Mutating a nanobody against a Cnidarian restricted protein from Clytia hemisphaerica

Target sequence: KSVELMTNTGVKVMTTTMAQAKVCKSAGQAVTYLMKRMYTLQRLANSTLSETSELGYEQLPEDETLAIQGFAICTLRNADGNLLTNAYLNHLMHSVCGQARFYLLNNKKWKVKLEEGRMR

Starting nanobody, numbered sequentially rather than by an antibody scheme: EVQLVESGGGLVQAGGSLRLSCAASGRTDDINEIGWFRQAPGKERTFVARIMWNEDIPYYADSVKGRFTISRDNAKNTVYLQMNSLKPEDTAIYYCAAIIYDPSGGETRYWGQGTQVTVSS

Predicted structure:
């Protein structure tokens, strides 16, 4: 079953995915978890948040990235001691894309725990 | 600790072709991607093409799609850029770069010295 990640955005995630994101210890863990559930490893490894990319990566859909950021700001608060701004969240999400590149290109396991055990 | 040497540049008439080579040496086992970039006089270096070292999957800038082909020969640790239908705006110094990612999401790049490509009208 799916629910909107942020009201009136049309961006949906599974109910179990949202529940897990809400109980993460930090915004970093929650955002990373959401991205791993919403996108495949291959998709993330070829993605960026920027409108343009020095290396030719494609921008993730802006409506989806903004919904993730909105969820984090409104729901997760500053639990890890970092100020939850769009700039900070952009950096965090960009790092997840870079981590995906590392895991894909070095044949490492891309772990998506705490769910039905399927990657999107 | 990765060394890259570009070759194959030169002067060519518009509509012509060139093949660039990028030979990698040193700690090449760590390389994740090899990319080609170019820098025209007074401009910033821009992306041209990249290829995943172990997956043989290429990616291209829109301005070169259909005209340029990137390929690799892992036995020679060499990446090639076949440039067809060359235009004067392709004139630039072409650099190859080895790209190595780390588990935190960061990257390190090693650059070659560049090779000049000049396309005359």
């Amino acid at each position: 079953k799916s629910v909107e990640l942020m009201t009136n955005t049309g961006v949906k995630v599974m109910t179990t995915t949202m529940a897990q994101a809400k109980v993460c210890k930090s915004a970093g863990q929650a955002v990373t978890y959401l991205m791993k559930r919403m996108y495949t490893l291959q998709r993330l490894a070829n993605s960026t948040l920027s409108e343009t990319s020095e290396l030719g990566y494609e921008q993730l859909p802006e409506d989806e990235t903004l919904a993730i950021q909105g969820f984090a700001i409104c729901t997760l608060r500053n639990a890890d001691g970092n100020l939850l701004t769009n700039a900070y969240l952009n950096h965090l999400m960009h790092s997840v894309c870079g981590q995906a590149r590392f895991y894909l290109l070095n044949n490492k396991k891309w772990k998506v725990k705490l769910e039905e055990g399927r990657m999107r | 600790e990765v060394q890259l040497v570009e070759s194959g540049g030169g002067l060519v008439q518009a509509g012509g072709s060139l093949r660039l080579s990028c030979a990698a040496s040193g700690r090449t086992d760590d390389i994740n991607e090899i990319g080609w970039f170019r820098q025209a006089p007074g401009k910033e270096r821009t992306f041209v093409a990249r290829i995943m070292w172990n997956e043989d999957i290429p990616y291209y800038a829109d301005s070169v799609k259909g005209r340029f082909t990137i390929s690799r020969d892992n036995a020679k640790n060499t990446v090639y850029l076949q440039m067809n239908s060359l235009k004067p705006e392709d004139t630039a110094i072409y650099y190859c770069a080895a790209i190595i990612y780390d588990p935190s999401g960061g990257e390190t790049r090693y650059w070659g010295q560049g090779t000049q490509v000049t396309v005359s009208s």

All structures and mutation effects described here were predicted by computer, not measured.

1. The first variant combined N54->D + I99->A + Y101->S + S104->D. In CDR2, N54 had grazed target L105. In CDR3, I99 had rested against target L55, and the S104 backbone had hydrogen-bonded to target Q99. Y101 had hydrogen-bonded to target Y57 while touching R101, F102 and L105. The way I see it, this set was a large loss for predicted binding. No reliable pose emerged, perhaps because two large side chains had been shortened at once. The starting design remained the parent sequence.

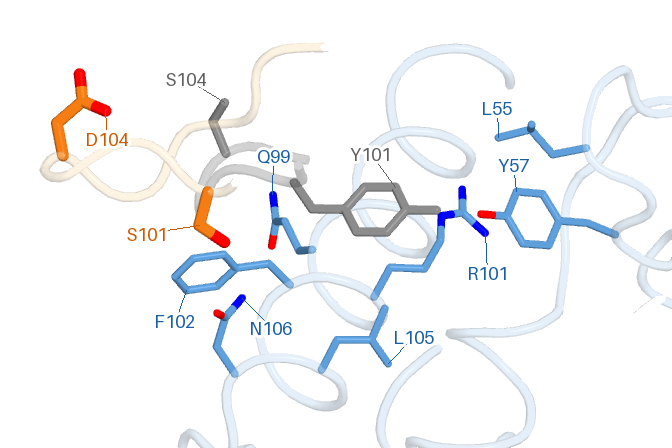
Y101->S and S104->D laid onto the parent's pose near target Y57, Q99 and F102, with old side chains gray, new ones orange and target residues blue. Dashes in these pictures mark polar contacts in a single prediction; the text goes by what most predictions agree on, which may be fewer bonds.

2. E33->L replaced a CDR1 glutamate that lay against target L105. Bottom line on E33->L: improved predicted binding. Leucine kept that contact, and a hydrocarbon side chain probably suited this nonpolar helix residue better than a charged one. Elsewhere, binder Y59 gained a contact with target G56, while binder F47 and R50 lost theirs with G56 and Y57, respectively. This became the parent sequence.

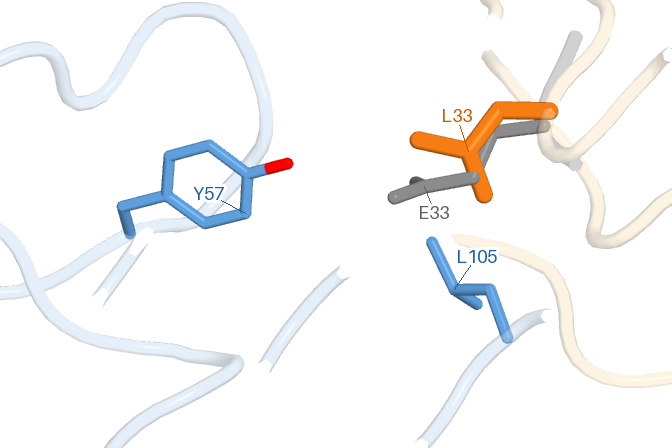
E33->L beside target Y57 and L105.

3. I99->P + Y101->N changed the CDR3 residues that met target L55 and the patch formed by Y57, R101, F102 and L105. In this variant, the modelled bond with the target was far weaker than in the parent. Proline still reached L55, but asparagine touched only target G98 and R101. Binder L33 and M52 lost hold of target L105, suggesting that CDR3 helped seat the neighboring loops. Neither mutation was kept.

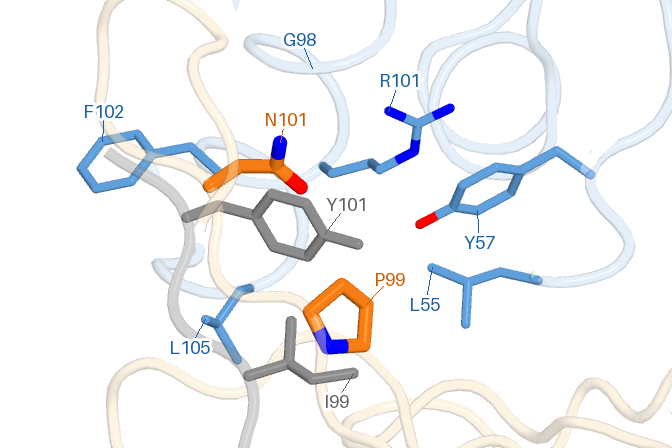
Y101->N and I99->P with target L55, Y57, R101 and F102.

4. Y101->M + D102->T + S104->F + G105->I rewrote much of CDR3. Beside the extensive contacts of Y101, D102 had brushed target F102, and S104 and G105 had skimmed the target helix around S95 and Q99. Carrying these mutations, the predicted complex appeared far less stable than the parent's. Its pose was uncertain. Losing the ring or crowding the helix could each have been responsible, and the set was dropped.

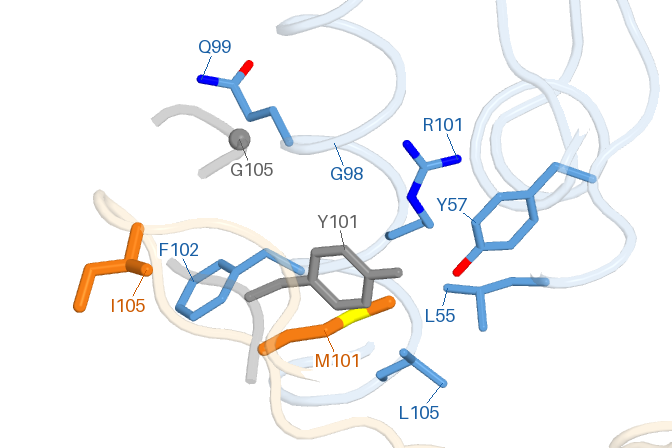
Y101->M and G105->I near target Y57, G98, Q99 and F102.

5. Next came E55->N + Y59->M + I99->G + S104->R. In CDR2, E55 had grazed target N107, and Y59 had leaned on target L55 and G56. I99 had also touched L55, while S104 lay lightly against target S95 and Q99. As I see it, the combination was a large loss for predicted binding. Methionine met target E58 instead, glycine made no lasting contact, and arginine added little. Uncovering L55 was a plausible cause, and the parent stayed.

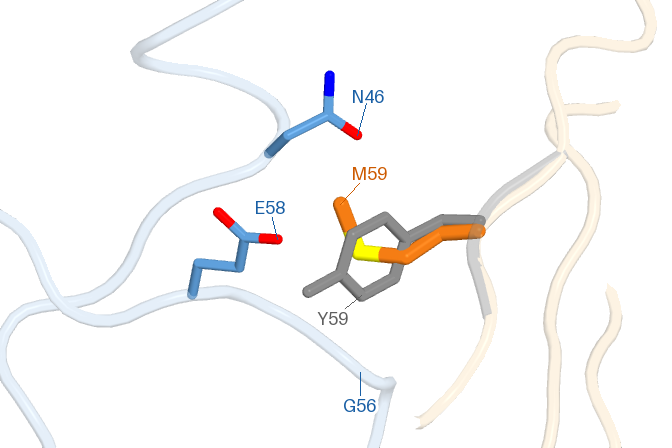
Y59->M, with the old binder laid onto the new pose, near target N46, G56 and E58.

6. E107->L altered a CDR3 glutamate at the fringe of target L55. The bottom line was poorer predicted binding, so it was not kept. Leucine came no closer to L55. Binder F47 and R50 regained their contacts with the target loop, but binder Y101 lost its hydrogen bond to target Y57. A nearby hydrophobic residue was evidently not enough reason to remove a charge, and the glutamate may have helped shape CDR3.

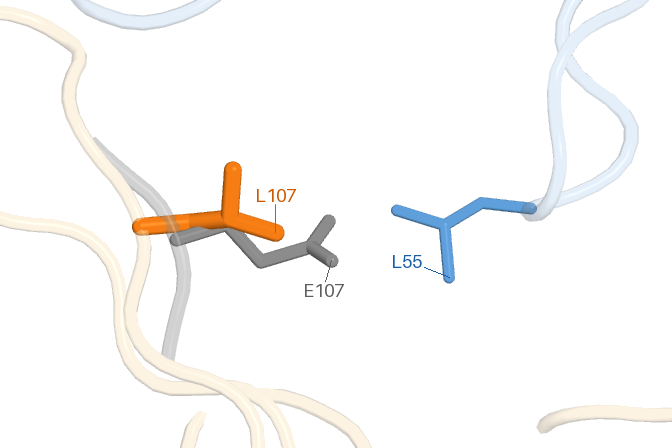
E107->L beside target L55.

7. In L33->A + M52->T + I100->V + S104->G, binder L33 and M52 (CDR2) had both touched target L105. I100 in CDR3 had no regular partner, and S104 had only glancing contacts. The variant's modelled bond with the target was far weaker than the parent's. Threonine still met L105 and the glycine backbone hydrogen-bonded to target S95, but alanine lost contact. That gap may have outweighed the new bond, and the set was discarded.

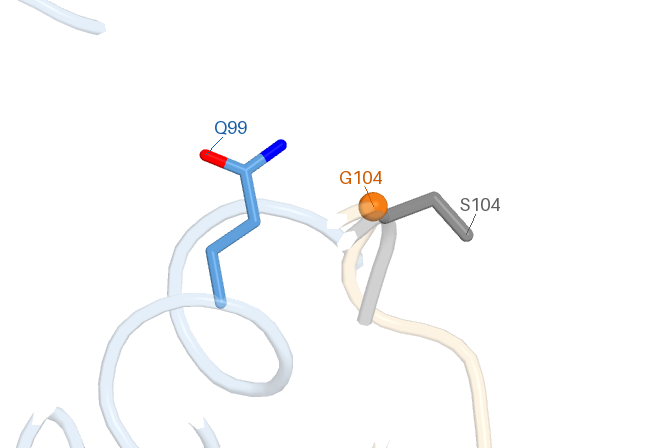
S104->G beside target Q99.

8. Y101->F + G105->A removed the hydroxyl from the tyrosine bonded to target Y57 and added a methyl group near target S95, G98 and Q99. With this pair, the predicted complex appeared far less stable, and no trustworthy pose was found. Both changes were chemically small, which suggested that the hydroxyl, the glycine or both were hard to replace. The parent was retained.

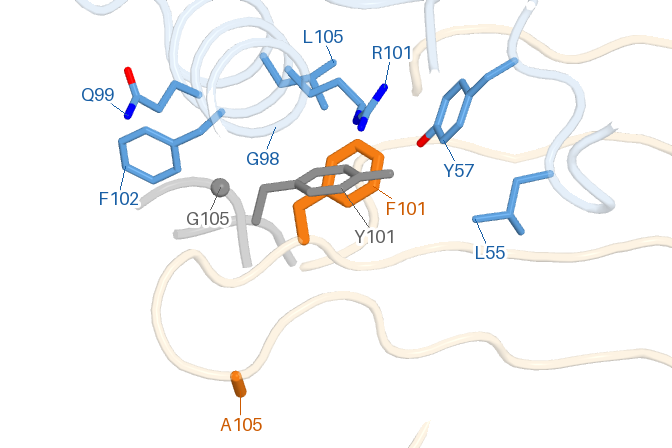
Y101->F and G105->A near target Y57, G98, Q99 and F102.

9. M52->A + Y59->T shortened two CDR2 residues, the first resting on target L105 and the second on target L55 and G56. To my eye, this was a gain for predicted binding. Both new residues only brushed their old partners, but binder F47 now met target G56, and binder R50 settled against L55 and Y57. Less bulk may have let the target loop sit closer, though neither mutation was tested alone. This became the parent sequence.

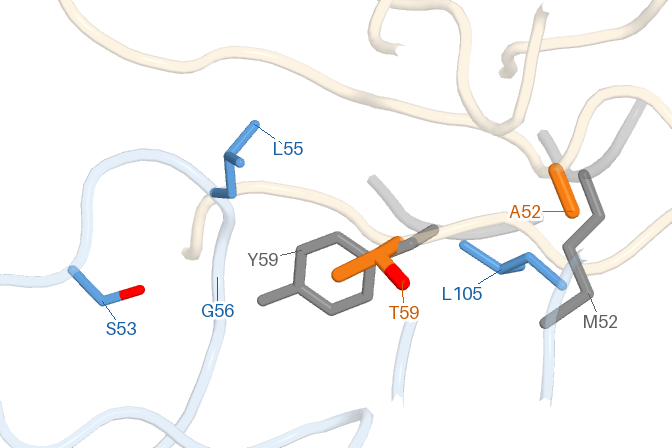
Y59->T and M52->A with target L55, G56 and L105.

10. N32->T + Y101->K + P103->I + G105->D spanned CDR1 and CDR3. N32 had touched target L105 and hydrogen-bonded to N106, while Y101 and P103 had shared target F102, and G105 had skimmed the same helix. Bottom line: much poorer predicted binding, with no dependable pose. Lysine would have put a positive charge beside target R101, one of several possible penalties. Nothing was carried forward.

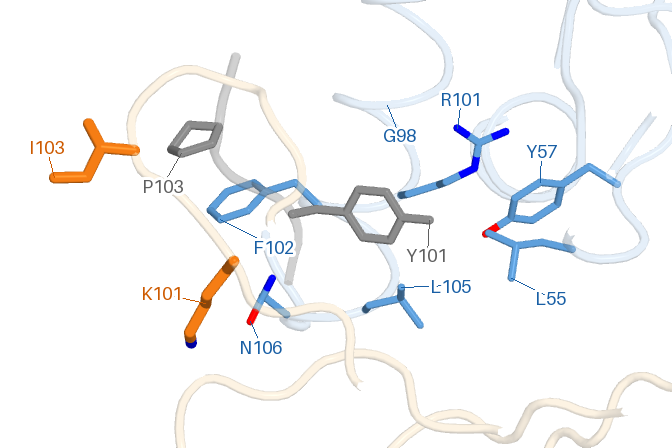
Y101->K and P103->I laid onto the parent's pose near target Y57, R101 and F102.

11. The next variant was E55->D + I57->T + T59->Y + D102->Y. In CDR2, E55 and I57 had no persistent contacts, and T59 had grazed target L55 and G56. D102 had brushed target F102. Here the modelled bond with the target was stronger than in the parent. The restored Y59 lay against G56 and hydrogen-bonded to its backbone, while binder N54 gained contact with target L105 and a hydrogen bond to N107. D55 and T57 stayed off the target, and Y102 touched it only lightly. A better-seated CDR2 may explain the gain. All four mutations entered the parent sequence.

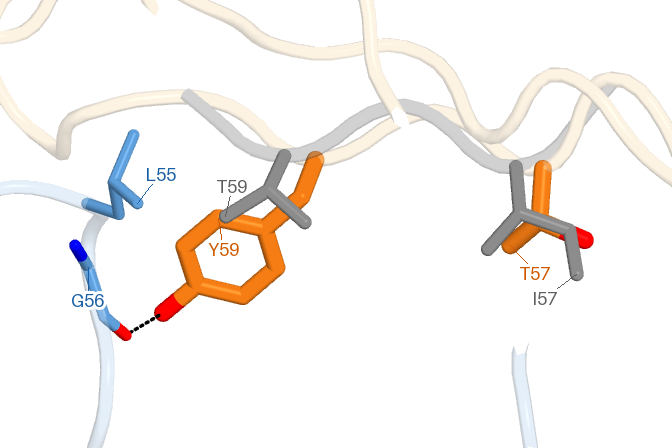
T59->Y and I57->T near target L55 and G56.

12. G105->Q + R109->G changed the CDR3 glycine beside the target helix and the arginine that formed a salt bridge with target E54. Carrying both, the predicted complex appeared far less stable than the parent's. The binder could not be placed with confidence. Glycine could not supply the charge pairing, and glutamine may have disturbed the loop, so either might have contributed. Both were dropped.

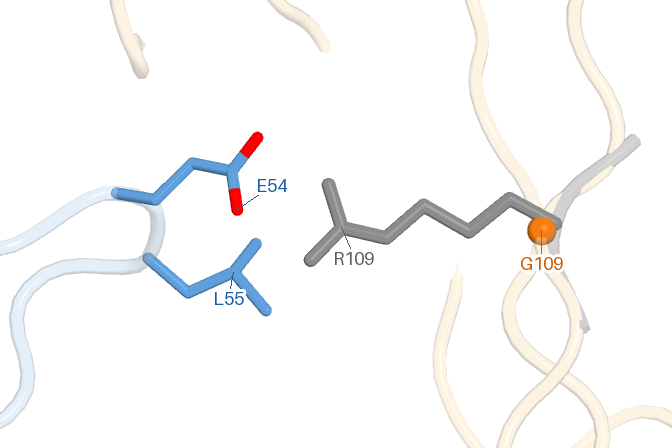
R109->G laid onto the parent's pose beside target E54 and L55.

13. Y101->D alone replaced the tyrosine that bridged target Y57, R101, F102 and L105. The way I see it, this was a large loss for predicted binding, and the parent stayed. Aspartate formed a salt bridge with target R101 and still touched F102, but reached neither Y57 nor L105. The hydrogen bonds from binder N32 and N54 also vanished. One charge pair apparently could not replace a ring that tied the target's loop and helix together.

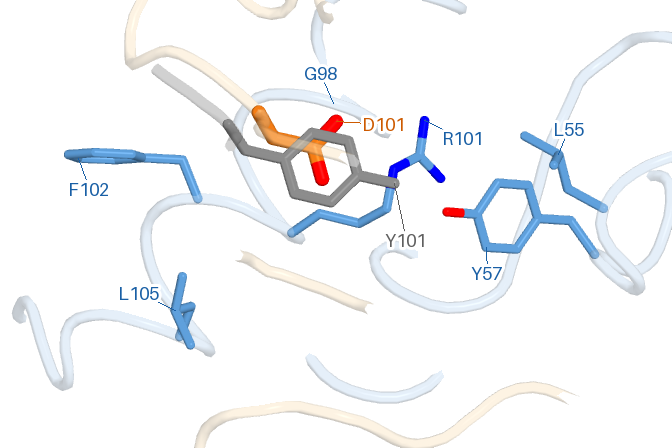
Y101->D among target Y57, R101, F102 and L105.

14. G105->R alone put a long side chain where the binder had passed lightly over target S95, G98 and Q99. Bottom line on G105->R: much poorer predicted binding. Arginine found no stable partner, and binder N54 lost its contact with target L105. The few contacts involved did not explain so large an effect. Glycine may have allowed a backbone turn or a close approach that other residues could not, and it was retained.

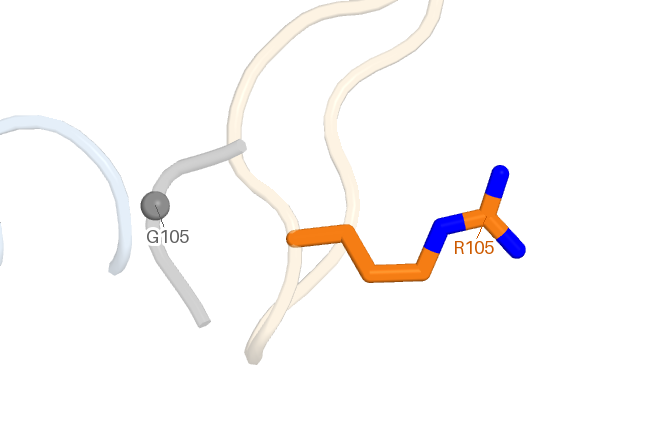
G105->R, with the old binder laid onto the new pose and no target residue near enough to be drawn.

15. N54->I replaced the CDR2 asparagine that touched target L105 and hydrogen-bonded to N107. In this variant, the modelled bond with the target was about as strong as in the parent. Isoleucine lay against target N106 and N107, so added surface contact probably offset the missing hydrogen bond. The parent kept its asparagine.

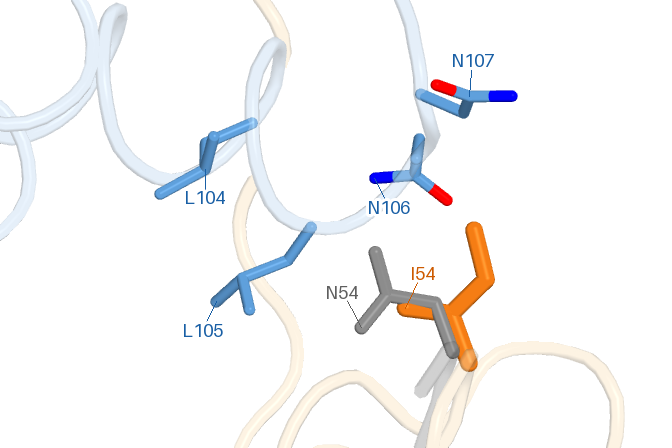
N54->I beside target L104, L105, N106 and N107.

16. R50->Y + G105->Y introduced two aromatic rings. R50 in CDR2 had hydrogen-bonded to the backbone of target L55 and lain against L55 and Y57, while G105 had skimmed the helix. With these mutations, the predicted complex appeared far less stable and had no well-defined pose. Since replacing G105 alone had already been costly, the effect of R50->Y could not be separated. The pair was dropped.

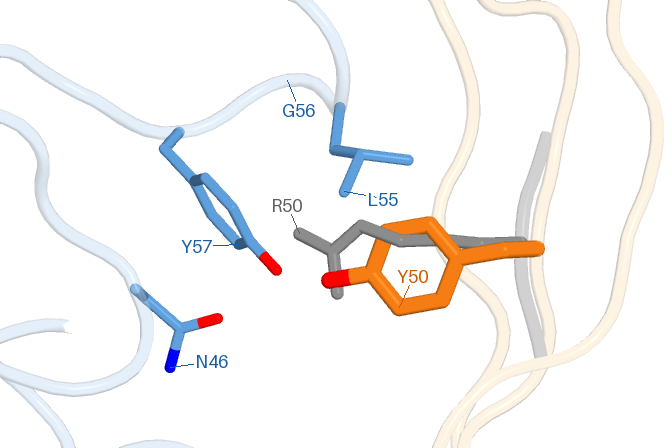
R50->Y laid onto the parent's pose near target N46, L55, G56 and Y57.

17. L33->V + R50->S + Y102->L + R109->I altered the binder's contacts with target L105, the L55 backbone, the edge of F102 and the charge of E54, respectively. I read this as a large loss for predicted binding. The nanobody adopted a different pose, with V33, S50 and I109 all against target F102, and S50 hydrogen-bonded to target Q99. Removing both arginines may have released the target loop. The parent was unchanged.

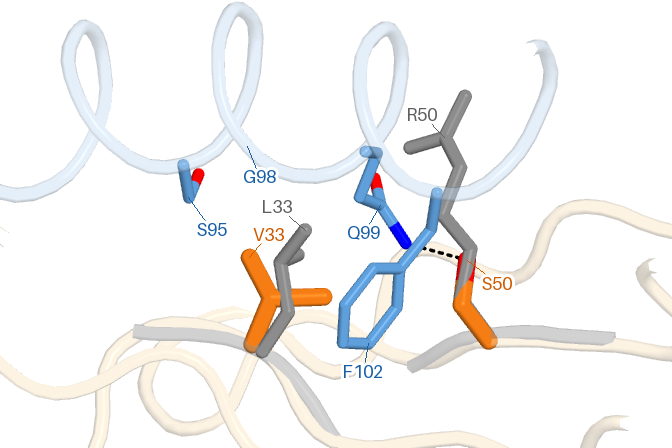
L33->V and R50->S, with the old binder laid onto the new pose, near target S95, G98, Q99 and F102.

18. In L33->M + Y59->F + Y102->H + R109->I, binder L33 had touched target L105, Y59 had bonded to the target G56 backbone, Y102 had brushed target G98 and F102, and R109 had paired with target E54. The bottom line was much poorer predicted binding. Methionine and histidine kept the old contacts, but phenylalanine moved to target N46 and isoleucine to target L55, which binder I99 no longer reached. Losing two polar links to the same loop was the likeliest cause, and the set was not kept.

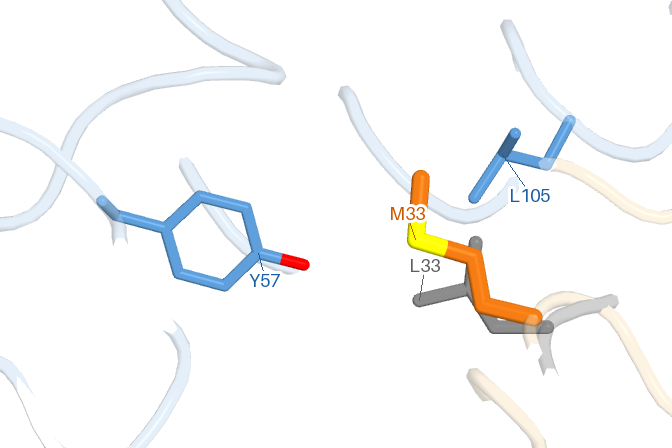
L33->M beside target Y57 and L105.

The best design overall was variant 11, carrying E33->L + M52->A + E55->D + I57->T + D102->Y, with Y59 back as it began. Its modelled interface was confident, and its predicted binding was far better than that of the starting nanobody.

Final sequence: EVQLVESGGGLVQAGGSLRLSCAASGRTDDINLIGWFRQAPGKERTFVARIAWNDDTPYYADSVKGRFTISRDNAKNTVYLQMNSLKPEDTAIYYCAAIIYYPSGGETRYWGQGTQVTVSS

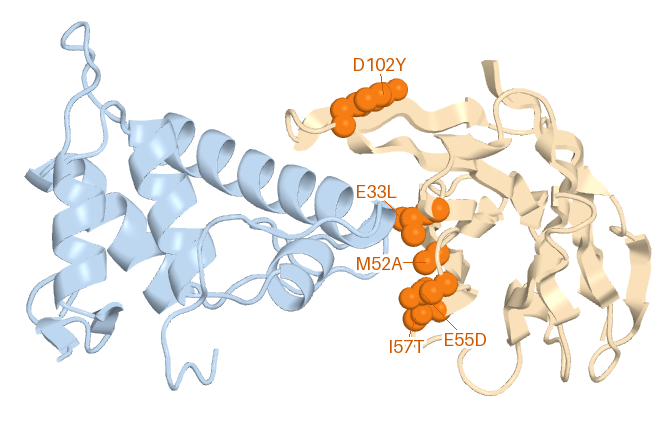
The whole final complex, with the target pale blue, the binder pale orange and side chains that differ from the start as orange spheres.

The predictions favored a binder that held both the target's E54 to Y57 loop and its helix around F102 and L105. On the loop, hydrophobic framework residues F37 and F47 joined I99 of CDR3 in covering target L55. Polar links surrounded them: binder R50 and Y59 hydrogen-bonded to the target backbone, and R109 paired with target E54. Every variant lacking either arginine fared far worse, though always with other mutations present. Position 59 was more tolerant, since threonine also appeared in an improved design.

On the helix, the predictions favored leucine over glutamate at binder position 33 against target L105, with binder N32 bonding to target N106 and P103 resting on target F102. A small residue was acceptable at binder position 52, and position 54 took asparagine or isoleucine about equally well. Between loop and helix, binder Y101 supplied both a broad ring and a hydrogen bond to target Y57.

The clearest things to avoid were replacing binder Y101 and adding a side chain at binder G105. Every variant that did either was predicted to bind far more weakly, including a single mutation at each position. Swapping binder E107 for leucine was also disfavored, so even residues that hardly met the target could matter.